# Mutating a minibinder against a DUF1641 domain-containing protein

The target is a DUF1641 domain-containing protein from Nocardiopsaceae.

Target sequence: MSSSSDGSTDGTTPAPDAPDHVKRTAIDLIEAYADRNRQELDEVVPRAADDVEAVTSELKVIAAFLGRRVQQTGVVWKPADSREAVARMVAEMLPPELEFAVSTAWEAHSVGEEEAAERFTRGDPMVYVHMLAAFGAAIGLAVYKRAELLSTLRQVTGLSE

Starting binder sequence: SEEKEEERERLEARRKRLEEFREDIIIVREELEGELKKAEEEGEDTGKTKNLRALLKNLIKAKRKLEKLIEEIEEELEELD

Predicted structure:
């Protein structure tokens, strides 16, 4: 709060809220993967690359929200379901060089081998953006219909547009 | 022509990136095989060693697909010559 904008008295600081353009970019990435739309993805990627760390952080926030919704709805979603869905999406959506990087980093990340995952990114932080967007699309579609997913994400992120 | 030369440069850049990725797969496999062997000698954690074996199996498959793609690119480069 600067210290006190939310009225809490215990000193806990809420997570920083992303700017609207970062929220929009993260949601557009998830939309592109949910629609399996390569052209839309190609149009959004440059915007994500301009703010890669912020977009990665926002995608993690969205994934955490969607993970809670899976738990709340009782939908059966195993770790293997995520690995398979992400692998199929990136194979369909990405050129081979990036597909290999994303899929191997995702496999390593999925089993807790974070140093291997980092090596497979080859220093390209967009690899994490792609895996998180594909993951968010996969778990989001397990809980919501496509149109419902996108409107829900805009609502919960507080996007004013 | 200039179009052929641009295509050659694109293919060579793709091949180079794929070859570098192949080397990373080799390095990671060697490190993970060492981790797996150590875990097995120390009375393995069943979940961890199962995950390592699955990852290693998938890395072997990824390396084979990568090598085939590199071969296809090399054939395309020969056709441009």
């Amino acid at each position: 709060m600067s210290s006190s904008s939310d009225g809490s008295t215990d000193g806990t600081t809420p997570a920083p809220d992303a700017p609207d353009h970062v929220k929009r970019t993260a949601i557009d990435l998830i939309e592109a993967y949910a629609d399996r739309n390569r052209q839309e993805l190609d149009e959004v990627v440059p915007r994500a690359a301009d703010d890669v760390e912020a977009v990665t952080s926002e995608l993690k926030v969205i994934a955490a929200f969607l993970g809670r919704r899976v738990q709340q709805t009782g939908v059966v979603w195993k770790p293997a379901d995520s690995r398979e869905a992400v692998a199929r999406m990136v194979a369909e959506m990405l050129p081979p060089e990036l597909e290999f990087a994303v899929s191997t980093a995702w496999e390593a990340h999925s089993v807790g081998e974070e140093e291997a995952a980092e090596r497979f990114t080859r220093g390209d932080p967009m690899v994490y953006v792609h895996m998180l967007a594909a993951f968010g699309a996969a778990i989001g579609l397990a809980v919501y219909k496509r149109a419902e997913l996108l409107s829900t994400l805009r609502q919960v992120t507080g996007l004013s547009e | 022509s200039e179009e052929k030369e641009e295509e050659r440069e694109r293919l060579e850049a793709r091949r180079k990136r794929l070859e570098e990725f192949r080397e990373d797969i080799i390095i990671v496999r060697e490190e993970l095989e060492g981790e797996l062997k150590k875990a097995e000698e120390e009375g393995e954690d069943t979940g961890k060693t199962k995950n390592l074996r699955a990852l290693l199996k998938n890395l072997i498959k990824a390396k084979r697909k990568l090598e085939k793609l590199i071969e296809e690119i090399e054939e395309e480069l020969e056709e441009l010559d």

Every structure and binding effect described here is a computational prediction, not a measurement.

## L to F at position 18, E to G at position 20

In the binder's first helix, L18 rests against the target's E97 and F100, while E20 forms a salt bridge with the target's R122. Given both mutations, the binder will likely bind no differently, so the starting design remains the baseline.

F18 meets the target's P96 and E97, and the binder's L69 loses P96. G20 hydrogen-bonds to R122 through its backbone, perhaps offsetting the lost salt bridge.

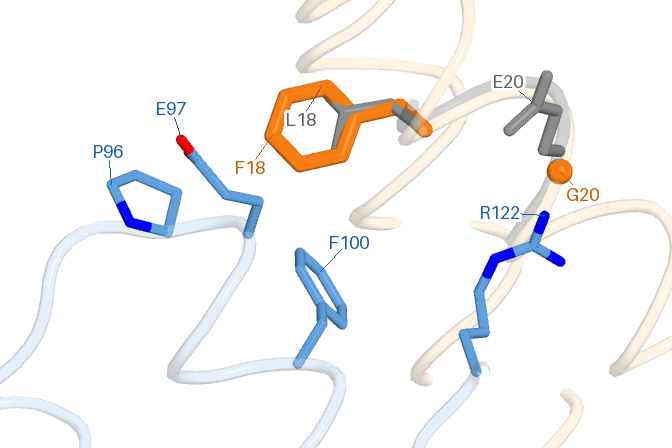
The mutations at binder positions 18 and 20 near target P96, E97, F100 and R122, with old side chains gray, new ones orange and target residues blue. Dashes in these pictures mark polar contacts in a single prediction; the discussion ignores those that don't recur across predictions.

## E to G at position 20

This candidate removes only the side chain that pairs with target R122. The target is predicted to find it an unchanged partner, and the baseline stays. The backbone hydrogen bond appears again, and the salt bridge seems dispensable in this setting.

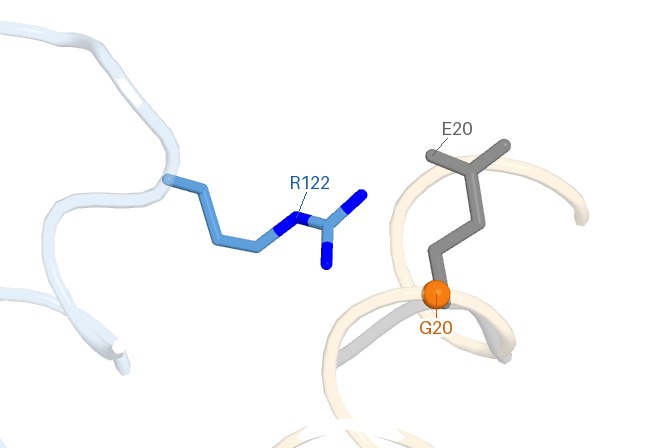
E to G at binder position 20, beside target R122.

## L to R at position 55, L to F at position 69

In the binder's second helix, L55 sits among the target's E107, A108, V111 and E113, and L69 touches P96. With both mutations applied, predicted binding falls sharply.

No reliable bound arrangement emerges, so there are no new contacts to read. Burying arginine's charge against alanine and valine could be costly, but either mutation may be responsible.

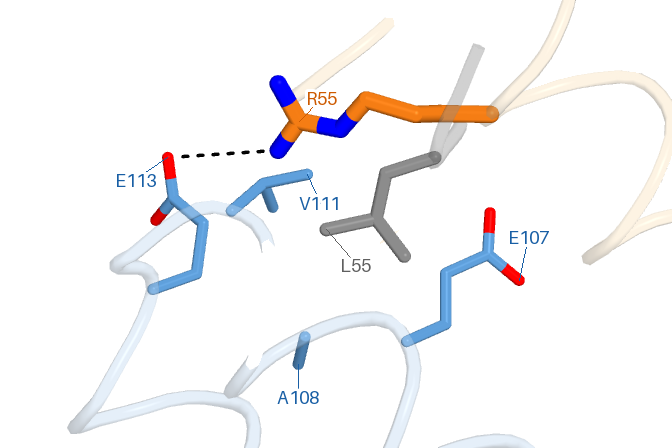
L to R at binder position 55, with target E107, A108, V111 and E113.

## I to L at position 25, N to R at position 58

The binder's I25, in the first helix, contacts target F120, and N58, in the second, hydrogen-bonds to target E107. The predicted verdict on this pair is stabilizing for binding, and it becomes the baseline.

L25 keeps the F120 contact. R58 forms a salt bridge with E107 and lies against both it and the target's R83, despite sharing the latter's charge. Elsewhere, binder R14 and L18 gain target P96, and binder V28 gains A116. The salt bridge is an appealing explanation, but neither mutation is tested alone.

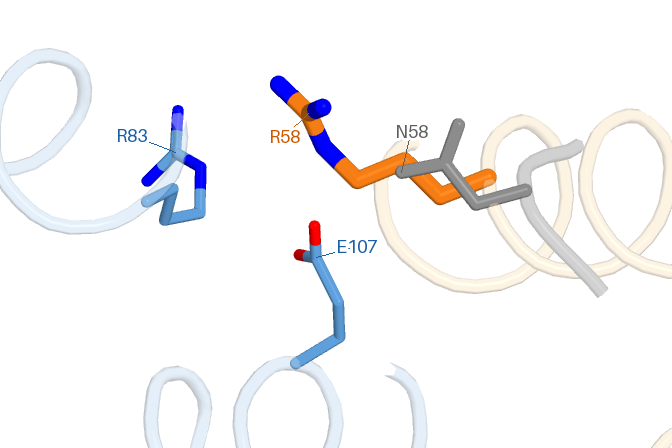
N to R at binder position 58, with target R83 and E107.

## L to Y at position 52

L52, in the binder's second helix, leans on E113 in a target loop. With tyrosine here, the modelled binder holds on far more loosely than the baseline does.

Y52 still touches E113, and the binder's similarly charged E35 is no longer close to that residue. These contacts do not explain the loss, though the ring may be too bulky.

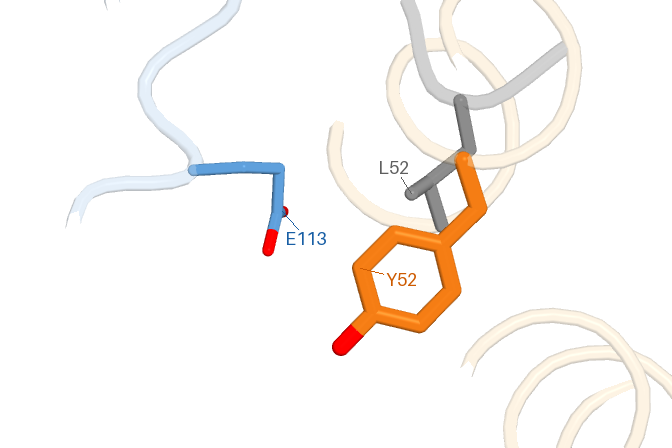
L to Y at binder position 52, beside target E113.

## D to N at position 24

In the baseline, the first helix's D24 forms a salt bridge with target R122. The computed call for asparagine is better, and this mutation is carried forward.

N24 lies against R122 and hydrogen-bonds to the backbone of target R119, while binder L32 loses E113. An amide can donate a hydrogen bond to a backbone carbonyl, which a charged aspartate cannot, and that may outweigh the lost charge pairing.

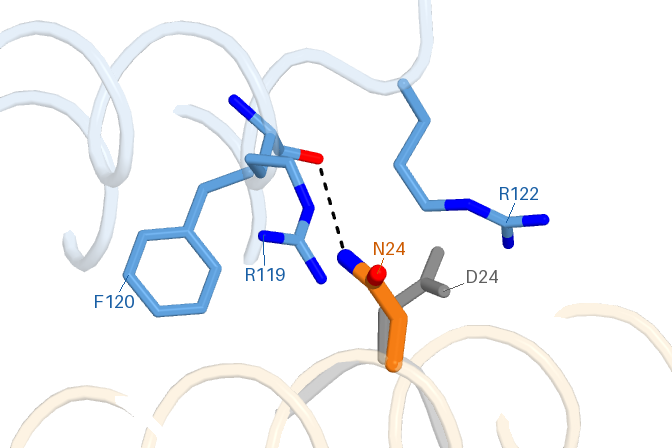
D to N at binder position 24, with target R119, F120 and R122.

## F to Y at position 21

The binder's F21, midway along the first helix, nestles among target F100, A101, T104, F120 and R122. Given tyrosine, the binder is expected to bind worse.

Y21 keeps A101 and R122 and reaches E97, but loses F100, T104 and F120. The added hydroxyl probably keeps the ring from settling into this largely nonpolar site.

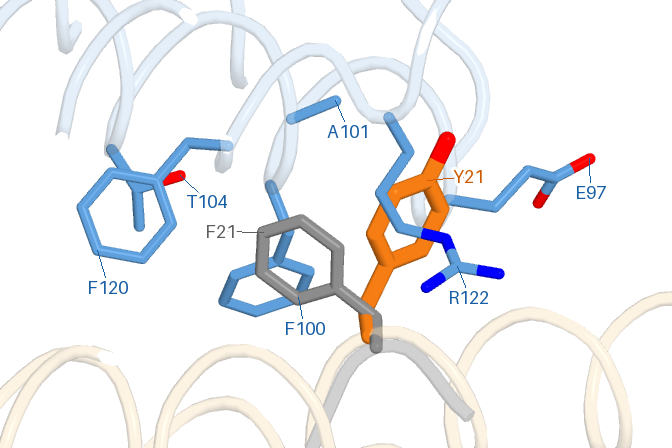
F to Y at binder position 21, with target E97, F100, A101, T104, F120 and R122.

## L to F at position 18

The binder's L18 now touches target P96, E97 and F100. With phenylalanine engineered in alone, the target is predicted to find a looser partner.

F18 keeps those neighbors, but binder R14 and L69 lose P96, L69 shifts to F100, and binder F21 loses F120. The larger ring seems to disturb nearby packing, a cost not evident when it accompanied G20 in the starting design.

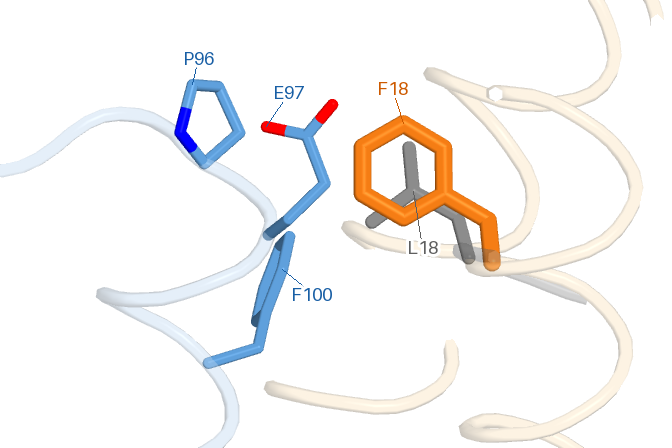
L to F at binder position 18, with target P96, E97 and F100.

## E to G at position 20, with N24 present

In the current baseline, the binder's E20 only grazes target R122. When glycine replaces it, predicted binding goes down.

G20 also makes only marginal contact, so the interface offers little explanation. Glycine tends to destabilize helices, and the backbone hydrogen bond that may have compensated earlier is absent. A mutation's effect can depend on its background.

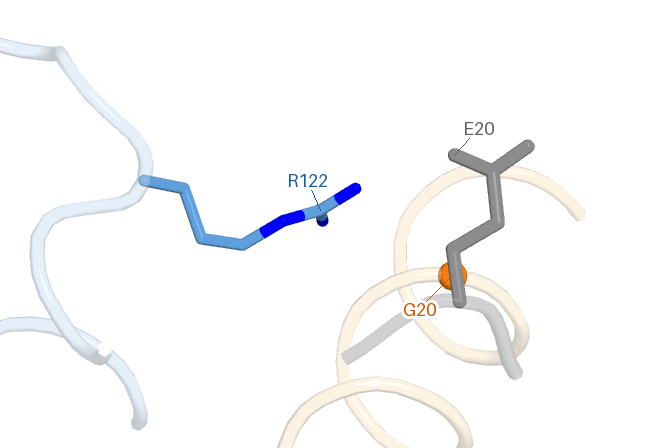
E to G at binder position 20, near target R122.

## F to S at position 21

This candidate puts a small polar residue in place of the binder ring that contacts target F100, A101, T104, F120 and R122. The predicted verdict is destabilizing for binding.

S21 offers only a hydrogen bond to R122, probably poor compensation for the nonpolar surface it leaves uncovered.

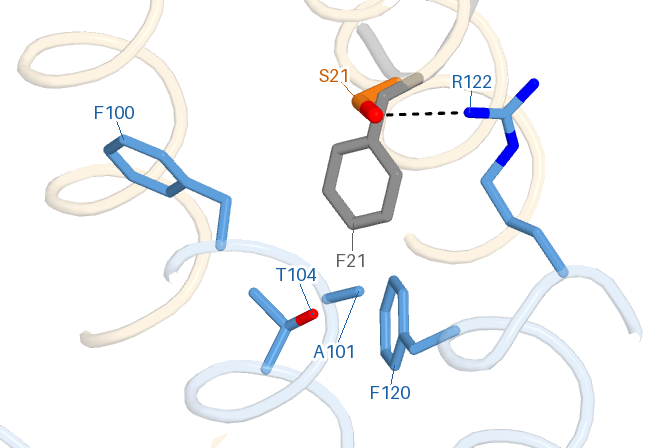
F to S at binder position 21, with target F100, A101, T104, F120 and R122.

## L to F at position 18, F to Y at position 21

The binder's L18 covers target P96, E97 and F100, while F21 shares F100 and extends to A101, T104, F120 and R122. After both mutations, the modelled hold is much looser than the baseline's.

F18 retains its neighbors. Y21 hydrogen-bonds to T104 and the F100 backbone but loses F120, and binder L69 moves from P96 to F100. Each mutation is unfavorable alone, and their costs appear to accumulate despite the new hydrogen bonds.

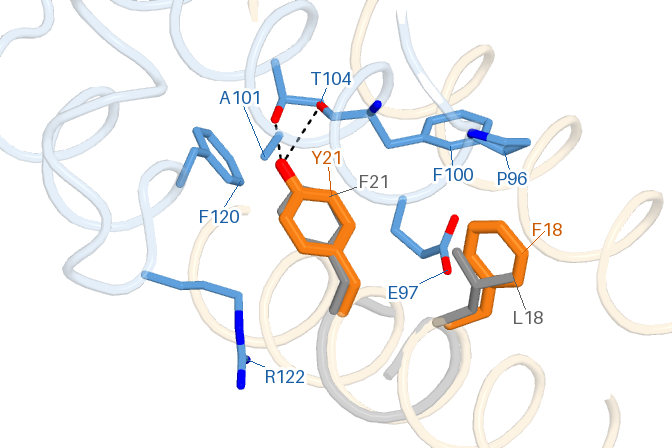
L to F at binder position 18 and F to Y at position 21, with target residues including P96, F100, T104 and F120.

## N to Y at position 24, L to Y at position 59

The binder's N24 engages the target's R119 backbone and R122, while L59, in the second helix, contacts T104 and F120. The computed call for two tyrosines is far worse.

Y24 lies against both arginines without the backbone hydrogen bond. Y59 keeps its neighbors and hydrogen-bonds to the T104 backbone, while binder V28 loses A116. Crowding or the missing bond at position 24 could be responsible.

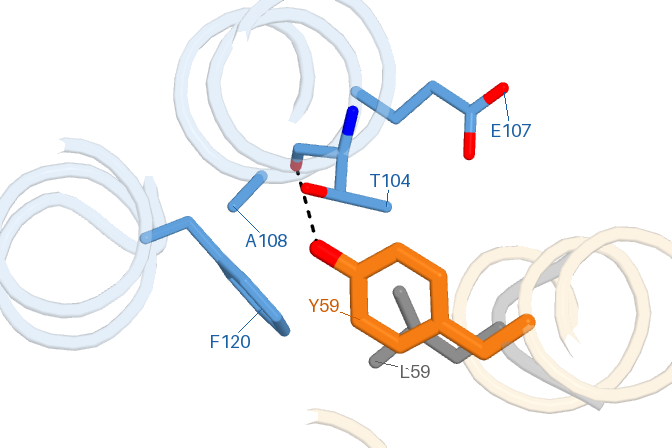
L to Y at binder position 59, with target T104, E107, A108 and F120.

## E to D at position 31, L to I at position 55

The binder's E31, in the first helix, pairs with target R119, and L55 touches E107, A108, V111 and E113. Given these conservative mutations, the binder will likely bind much worse.

D31 keeps the salt bridge, and binder K48 gains one with E113, but I55 loses V111 and E113. Isoleucine branches nearer the backbone and may lack leucine's reach, although its effect is not isolated.

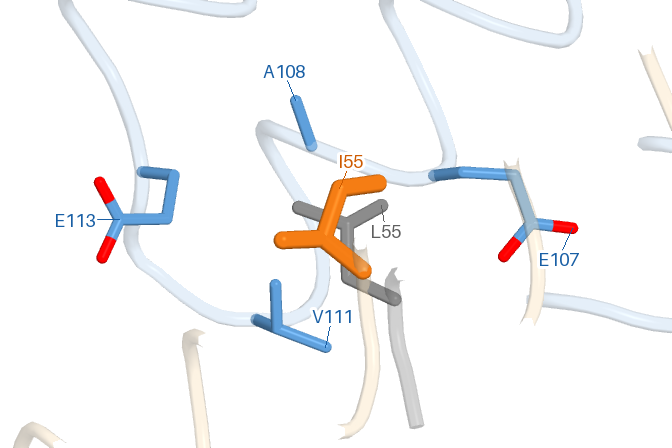
L to I at binder position 55, with target E107, A108, V111 and E113.

## E to G at position 20, N to D at position 24

The binder's E20 just brushes target R122, while N24 contacts it and bonds to the R119 backbone. The target is predicted to find this double mutant a far looser partner.

G20 makes a backbone hydrogen bond to R122, and D24 forms salt bridges with both arginines. However, the bond to the R119 backbone disappears, as does binder E31's salt bridge. Both mutations are less favorable in single comparisons, so both probably contribute.

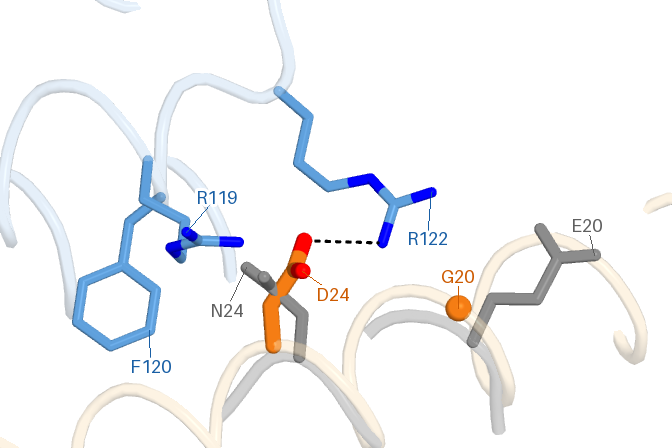
E to G at binder position 20 and N to D at position 24, with target R119, F120 and R122.

## L to F at position 18, N to D at position 24

Here the binder's L18, against target P96, E97 and F100, changes together with N24, against R119 and R122. Predicted binding drops steeply.

F18 keeps its contacts, and D24 again trades the backbone hydrogen bond for salt bridges. Binder V28 and L32 lose target A116, and L69 shifts from P96 to F100. Extra charge pairs apparently cannot make up for these losses.

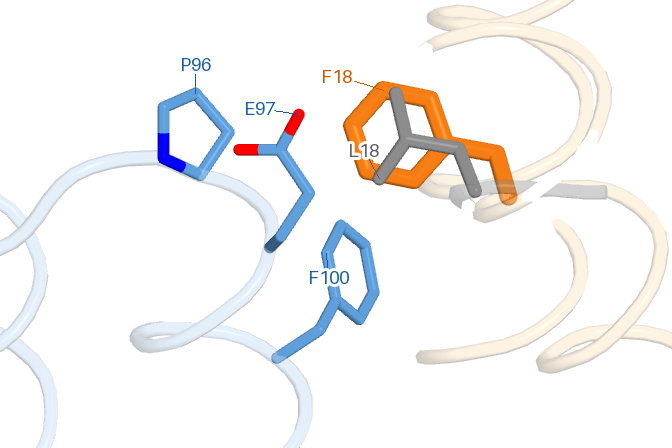
L to F at binder position 18, with target P96, E97 and F100.

## R to K at position 17, L to A at position 52

The binder's R17, in the first helix, forms a salt bridge with target E97, and L52 rests on E113. The predicted verdict is strongly destabilizing for binding.

K17 touches E97 without the salt bridge, and A52 hydrogen-bonds to E113 through its backbone. Binder N51 gains contacts, but L32 loses target A116 and L59 loses T104. Either weaker charge pairing or reduced packing could explain the decline.

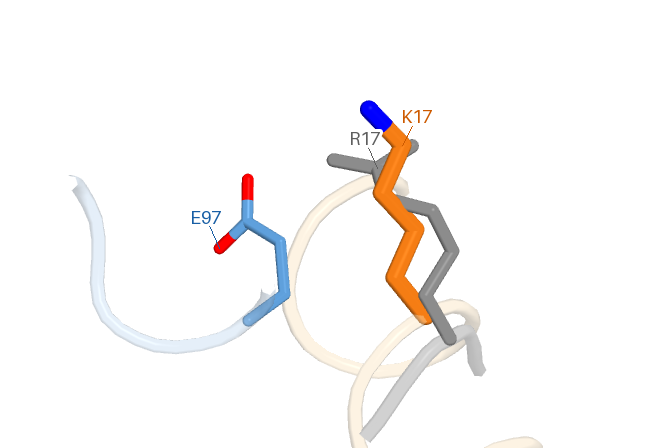
R to K at binder position 17, beside target E97.

## R to H at position 17, L to K at position 55

The binder's R17 pairs with target E97, while L55 fills the space by E107, A108, V111 and E113. After both mutations, the binder is predicted to hold on far more loosely than the baseline.

The complex cannot be modelled with confidence. Histidine is shorter than arginine and usually uncharged, while lysine brings charge to a partly nonpolar patch, so either could contribute.

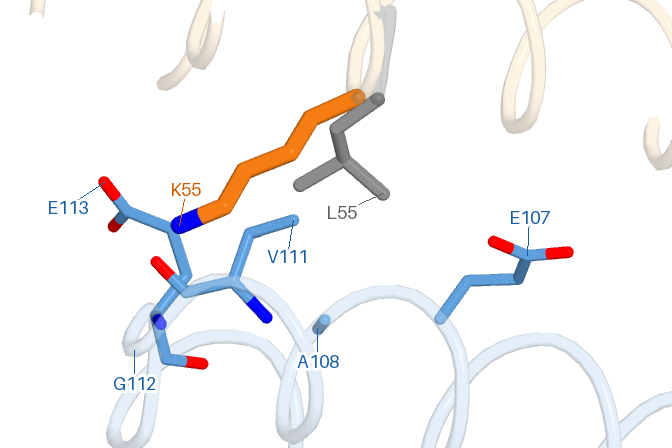
L to K at binder position 55, overlaid on the earlier design's pose, with target E107, A108, V111, G112 and E113.

## The final design

The best design carries D to N at position 24, I to L at position 25 and N to R at position 58. It is predicted to bind better than the starting binder, with a confidently modelled interface.

Final sequence: SEEKEEERERLEARRKRLEEFRENLIIVREELEGELKKAEEEGEDTGKTKNLRALLKRLIKAKRKLEKLIEEIEEELEELD

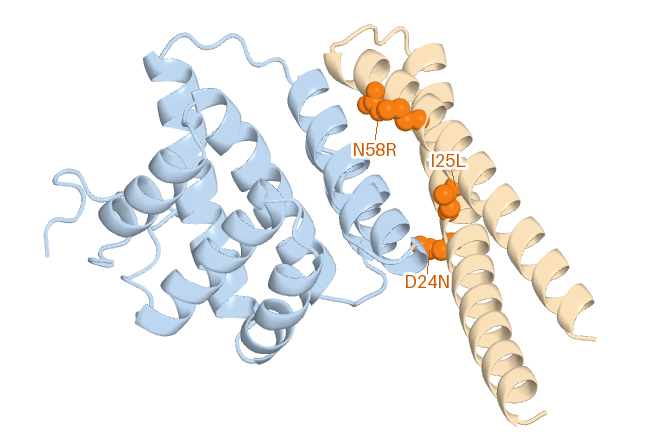
The final complex, with the target pale blue, the binder pale orange and side chains that differ from the start as orange spheres.

## What this target wants from a binder

The predictions favor a closely fitted nonpolar core over the target's F100, A101, T104 and F120. Binder position 21 prefers phenylalanine to tyrosine or serine, supported by L18, L25, V28 and L59. Leucine at position 55 covers the target's A108 and V111. Every candidate replacing it fares much worse, though each carries a second mutation.

Around that core, the predictions favor a neutral amide at binder position 24 that can bond to the target's R119 backbone. The best design also pairs binder R14 and R17 with target E97, binder R58 with target E107, and binder E31 with target R119, although their individual contributions are untested.

On the final background, the predictions argue against glycine at binder position 20, aspartate at 24 and phenylalanine at 18. Tyrosine at 52 is also best avoided, as is any trade of well-fitted packing for an extra salt bridge or hydrogen bond.